# Changing a nanobody against an AbrB/MazE/SpoVT family protein

The target is an AbrB/MazE/SpoVT family DNA-binding domain-containing protein from Acetobacteraceae.

Target sequence: MAHNYAKPLTEQVRIERVLSRIPQDWGIRVERVPSQGWKAYLHPPEYDEQEGMFFETLAEALEDIWRKMRR

Starting nanobody, numbered sequentially along the chain: QVQLQESGGGLVQAGGSLRLSCAASGSKKKPLEMGWYRQAPGKQRELVAVIIIPDTDYADSVKGRFTISRDNAKNTVYLQMDSLRPEDTAVYYCNARPRINSPEDYWGQGTQVTVSS

Predicted structure:
Amino acid sequence: MAHNYAKPLTEQVRIERVLSRIPQDWGIRVERVPSQGWKAYLHPPEYDEQEGMFFETLAEALEDIWRKMRR
Amino acid sequence: QVQLQESGGGLVQAGGSLRLSCAASGSKKKPLEMGWYRQAPGKQRELVAVIIIPDTDYADSVKGRFTISRDNAKNTVYLQMDSLRPEDTAVYYCNARPRINSPEDYWGQGTQVTVSS
């Protein structure tokens, strides 16, 4: 039963949004492990590659690592 | 292995300024996050300022008075401390965290800042 006029973002839209926010010169790598889900990695130039945590969806994995690299 | 060397501490009158420096060495890659913490006698170590690309954050008690910056060419982080108060008296420590989601971090030896009335 719908109770508001805004609909939730789809997985696809969430992925596109986070990818658009990550600087173009950063490396992005993702890993899918069937028993564990998705893990994302972000690699800013001249820094170590950053390793995220496993999540059930790719959107969650990308959003989590991006959020943790922000203040 | 990241090695941190702090400098710039000392004695200053209230209202004065100091600039702390923290040079990072021993690693081919720059540490993702660097920051300053302080510990006054009898108190817990507390965050003062942190820089992670591209963001910064500060403790409420120092906002507007302290500025953290990074010189990537020198792999050095600075803490510009203005309008110093006696309650800013503490040992200031540089910290580096190369990777998120990891317990690995590195600390400098500390530098004393003393603010006299």

All structures and effects on binding described here are computed predictions, not laboratory measurements.

## Round 1: V50L and I52L

Together, V50L and I52L in the binder's CDR2 are predicted to be neutral. L52 packs against target M69 and R71, as isoleucine did, while L50 only grazes the R71 that valine rested on. Binder D57 also loses R71, and binder K29 picks up target E46. Neither change is kept.

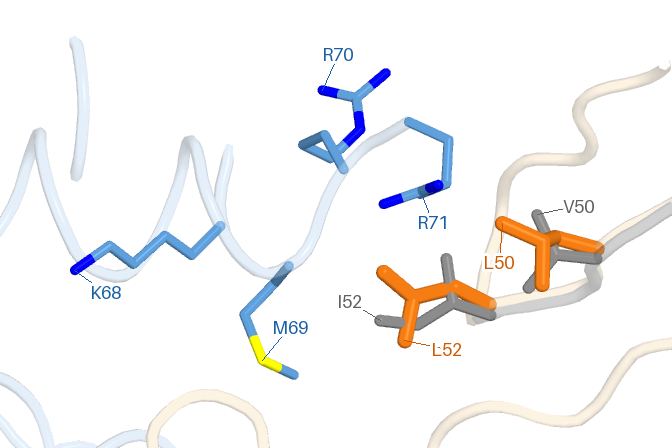
V50L and I52L near target M69, R70 and R71, with old side chains gray, new ones orange and target residues blue. Here and below, any dashes link polar atoms that lie close in one sampled model; the text follows the consensus of the predictions, so the two can differ.

## Round 2: R99N

With R99N in CDR3, computed binding goes down sharply. The arginine packs against target D48 and forms a salt bridge with it; with asparagine, the model cannot place the binder reliably. A short, uncharged side chain probably cannot replace that pairing, and R99 stays.

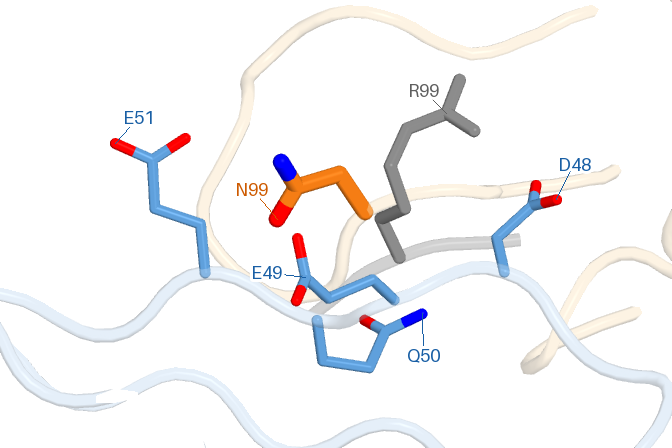
R99N beside target D48, E49 and Q50.

## Round 3: R99K and D105E

The CDR3 pair R99K and D105E leaves computed binding about level. K99 still lies against target D48 but lacks the salt bridge, while binder I100 gains contact with target K68. Neither acid at 105 holds a steady target contact. The starting design remains the running best.

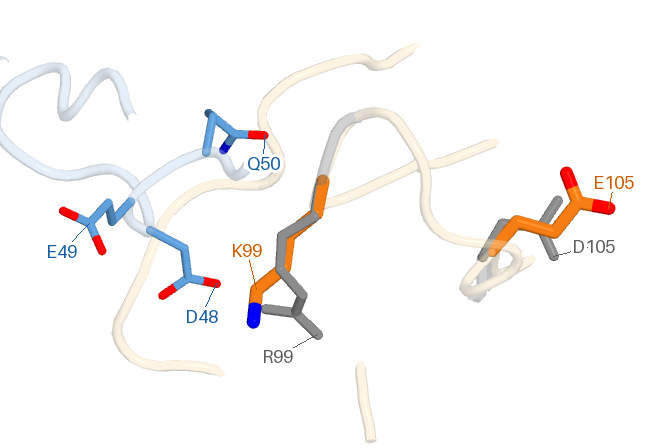
R99K and D105E, with target D48, E49 and Q50.

## Round 4: D55N and P98K

D55N in CDR2 with P98K in CDR3 is predicted to be neutral. N55 gives up the salt bridge to target R70 but hydrogen-bonds to the backbone of R70 and R71. K98 adds a salt bridge to target D48 and keeps the backbone hydrogen bond to Q50. Packing shifts from CDR2 toward CDR1, so gains and losses may cancel. The pair is dropped.

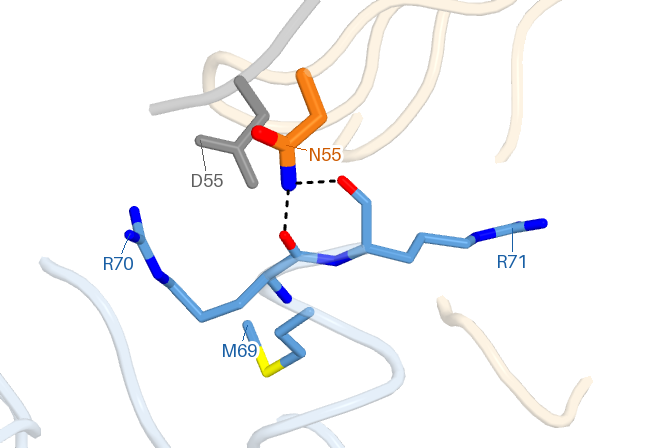
D55N beside target M69, R70 and R71.

## Round 5: K30R and P31I

K30R and P31I in CDR1 are predicted to strengthen binding, and both enter the running best. R30 does what lysine did, packing on target E46 and Y47 and holding E46 through a salt bridge and a backbone hydrogen bond. I31, like proline, only brushes Y47. These contacts do not explain the gain, and neither change can be credited alone.

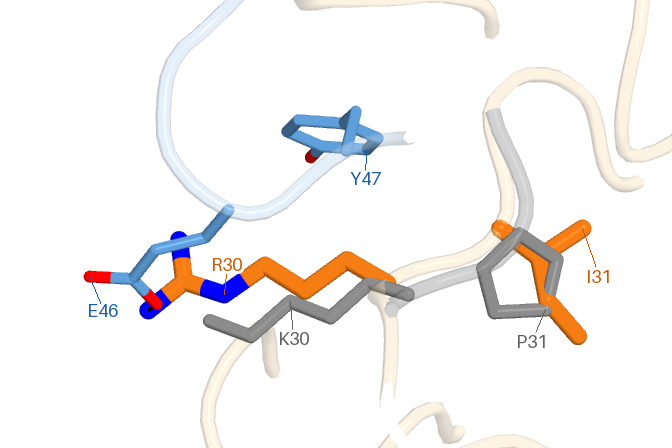
K30R and P31I next to target E46 and Y47.

## Round 6: L32R and R99Y

Combining L32R in CDR1 with R99Y is predicted to be strongly deleterious. R32 keeps target M69 but trades Q50 for Y47, and Y99 replaces the salt bridge to D48 with a hydrogen bond and packing. In CDR2, I52 loses target M69 and D55 loses R71. Both the lost ion pair and a charge beside methionine could contribute. Neither change is retained.

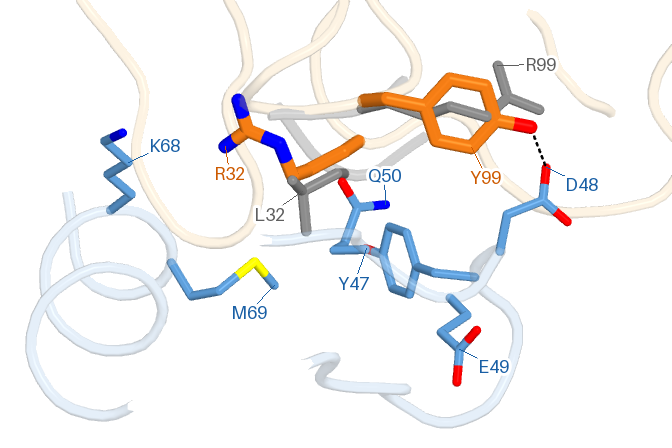
L32R and R99Y among target Y47, D48, Q50 and M69.

## Round 7: K29H and I31S

Computed binding falls steeply with K29H and I31S in CDR1, so they are discarded. H29 keeps lysine's packing on target Y47 and D48, adding contact with E46 and a hydrogen bond to D48. S31, like isoleucine, hardly meets Y47. The contacts do not account for the drop, though removing a positive charge beside an acidic loop may matter.

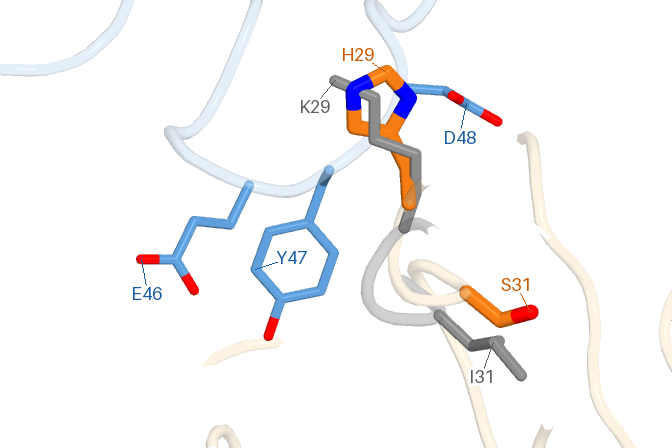
K29H and I31S along target E46, Y47 and D48.

## Round 8: R99K

On its own, R99K is predicted to weaken binding. Lysine touches target D48 without forming arginine's salt bridge, suggesting that the reach and shape of the guanidinium group matter as well as its charge. The neutral result in round 3 came with D105E and a different CDR1. R99 is retained.

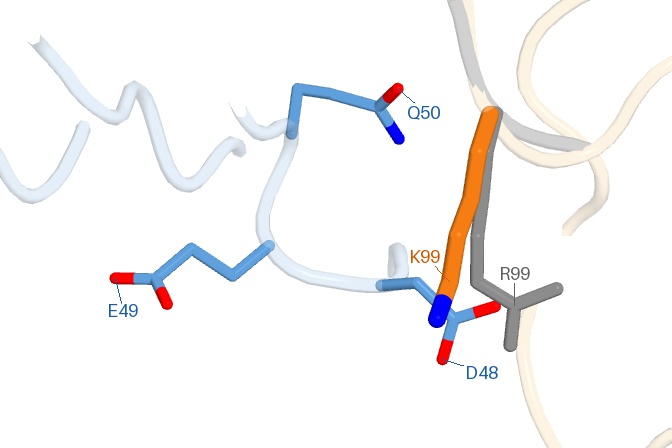
R99K facing target D48, E49 and Q50.

## Round 9: K29F and P98N

K29F with P98N is predicted to be deleterious and is set aside. F29 covers target Y47 and D48 as lysine did and also reaches E46, while N98 preserves the backbone hydrogen bond to Q50. No contact loss explains the result; the missing charge at 29 or the loss of proline's rigidity could be responsible.

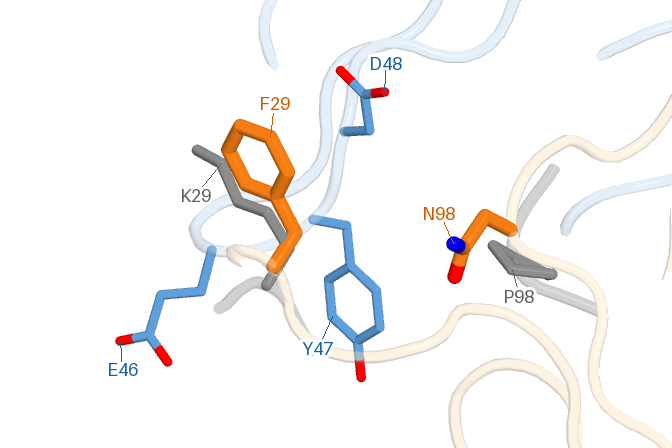
K29F and P98N, with target E46, Y47 and D48.

## Round 10: R99T and N101W

R99T and N101W in CDR3 send computed binding far down, leaving no dependable model of the complex. Threonine cannot reproduce the salt bridge to target D48. N101 hydrogen-bonds to target K68 and the E51 backbone and packs against M53 and K68, a setting that may not accommodate tryptophan. Their effects cannot be separated, and both are dropped.

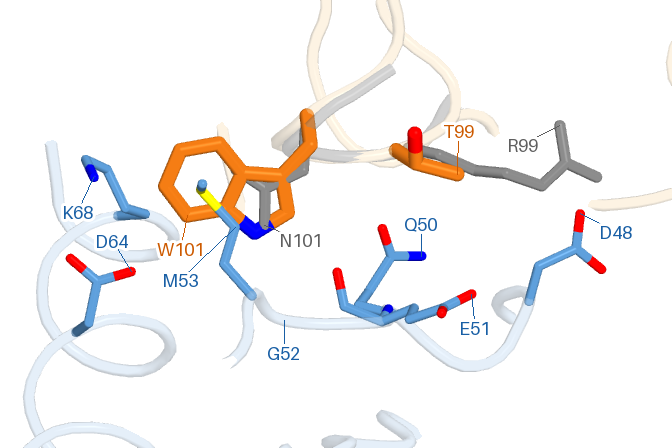
R99T and N101W near target D48, E51, M53 and K68.

## Round 11: I52L and D55N

Computed binding hardly moves with I52L and D55N. L52 keeps target M69 but leaves R71. N55 again loses the salt bridge to target R70 while hydrogen-bonding to the R70 and R71 backbone, and binder L32 gains target Y47. The running best is unchanged.

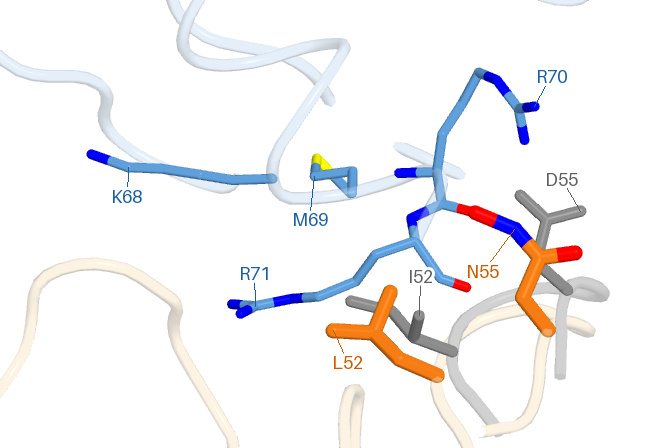
I52L and D55N beside target M69, R70 and R71.

## Round 12: I52L

I52L alone is predicted to be beneficial and joins the running best. Leucine packs on target M69, whereas isoleucine touched both M69 and R71, so any advantage may lie in the quality of the fit. Comparison with round 11 suggests that D55N cancelled the gain there.

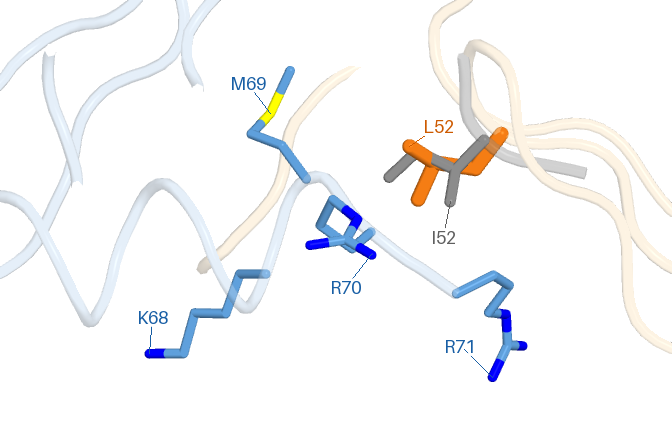
I52L near target M69 and R71.

## Round 13: L32H and R99N

L32H and R99N are predicted to weaken binding severely, and the binder's placement becomes uncertain. The pair replaces the leucine packed against target Q50 and M69 and the arginine paired with D48. Since R99N was already damaging alone, this says little about histidine at 32. Neither is carried forward.

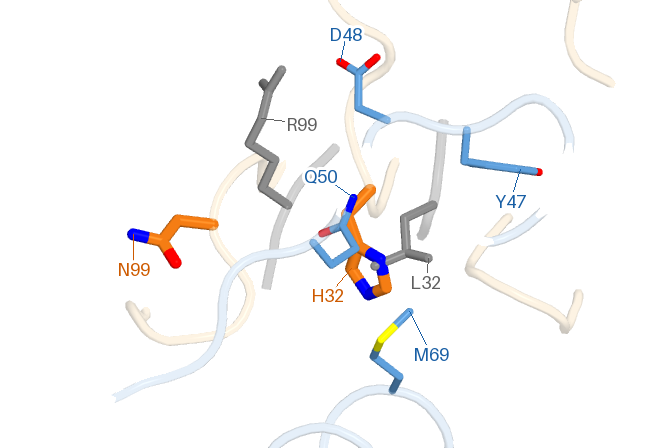
L32H and R99N, with target Y47, D48, Q50 and M69.

## Round 14: I31V and I100H

With I31V in CDR1 and I100H in CDR3, computed binding drops heavily and no reliable arrangement emerges. I31 only skims target Y47, whereas I100 packs against Q50, I65, K68 and M69 and makes a backbone hydrogen bond to Q50. A polar ring in that largely nonpolar patch is the likelier cause, though it is not tested alone. Both isoleucines stay.

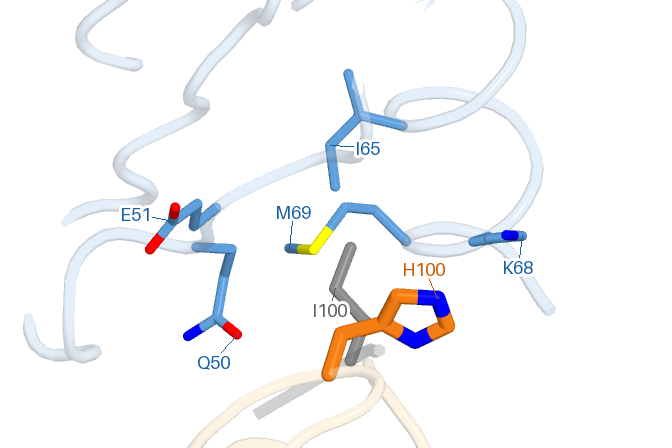
I100H among target Q50, I65, K68 and M69.

## Round 15: M34F

M34F, at the end of CDR1, is predicted to be neutral. Neither methionine nor phenylalanine makes a lasting target contact, which fits the lack of effect. The running best keeps M34.

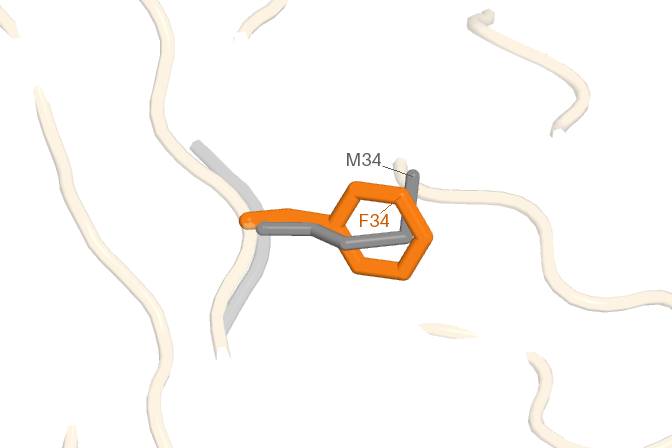
M34F, with no target residue close enough to be drawn.

## Round 16: L52T and D105E

Computed binding goes up with L52T and D105E, and both are adopted. The smaller, more polar T52 packs against target R71 instead of M69. Binder D55 gains packing on target R70, while binder L32 loses Q50. E105 makes no steady contact, so the CDR2 rearrangement is a plausible cause, but an indirect effect from 105 remains possible.

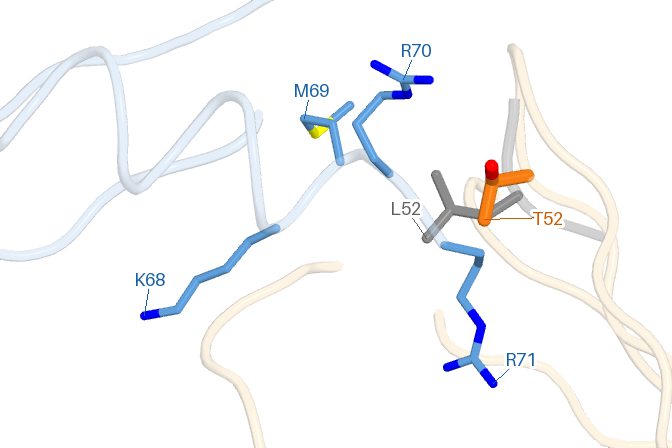
L52T near target M69, R70 and R71.

## Round 17: P98K and R99K

P98K with R99K is predicted to be deleterious. K98 forms a salt bridge to target D48 and retains the backbone hydrogen bond to Q50, while K99 keeps only its packing on D48. A bridge from the neighbouring position apparently does not make up for arginine's, so P98 and R99 remain.

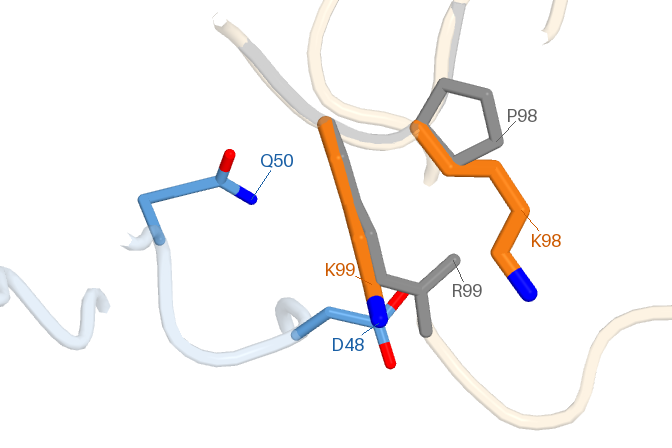
P98K and R99K beside target D48 and Q50.

## Round 18: T52L and P54D

T52L and P54D in CDR2 are predicted to strengthen binding, giving a new running best. L52 now spans target M69 and R71, and binder L32 regains Q50. D54 has no steady contact where proline packed on target R70. Binder D55 loses its packing on R70 and its hydrogen bond to the R71 backbone, and binder R30 loses its salt bridge to E46. Leucine may fit better beside the altered loop, but these mixed shifts do not settle the cause.

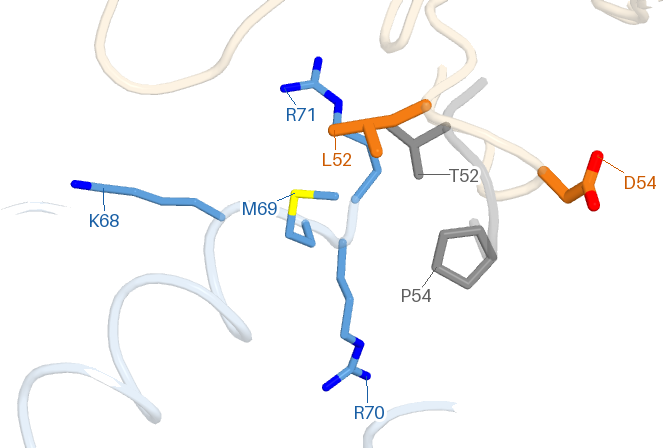
T52L and P54D near target M69, R70 and R71.

## What this target wants from a binder

The best design overall comes from round 18 and carries K30R, P31I, I52L, P54D and D105E. Its interface is modelled with confidence, and its predicted binding is far stronger than the starting design's.

Final sequence: QVQLQESGGGLVQAGGSLRLSCAASGSKKRILEMGWYRQAPGKQRELVAVILIDDTDYADSVKGRFTISRDNAKNTVYLQMDSLRPEDTAVYYCNARPRINSPEEYWGQGTQVTVSS

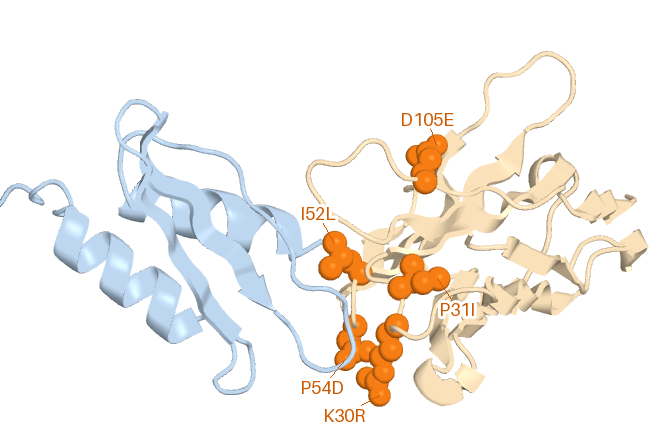
The final complex, with the target pale blue, the binder pale orange and side chains that differ from the start as orange spheres.

Along the target's acidic loop, the predictions favor positive side chains. The clearest case is binder R99, paired with D48. Binder K29 and R30 lie along target E46 to D48, and both designs that replace K29 fare worse, although each carries a second change.

Around target M69, they favor aliphatic packing from binder L32, L52 and I100, though 52 also accommodates threonine. Binder I53 rests on target W26, P44 and Y47. Polar contacts complete the interface: binder E33 pairs with target R71, which V50 and D55 also touch; the backbones of P98 and I100 bond to target Q50; and the small amide of N101 bonds to target E51 and K68.

The predictions argue most directly against replacing R99, even with lysine. On the weaker evidence of paired changes, they also disfavor charged or polar groups at 32 and 100, a bulky ring at 101, and losing the acid at 55.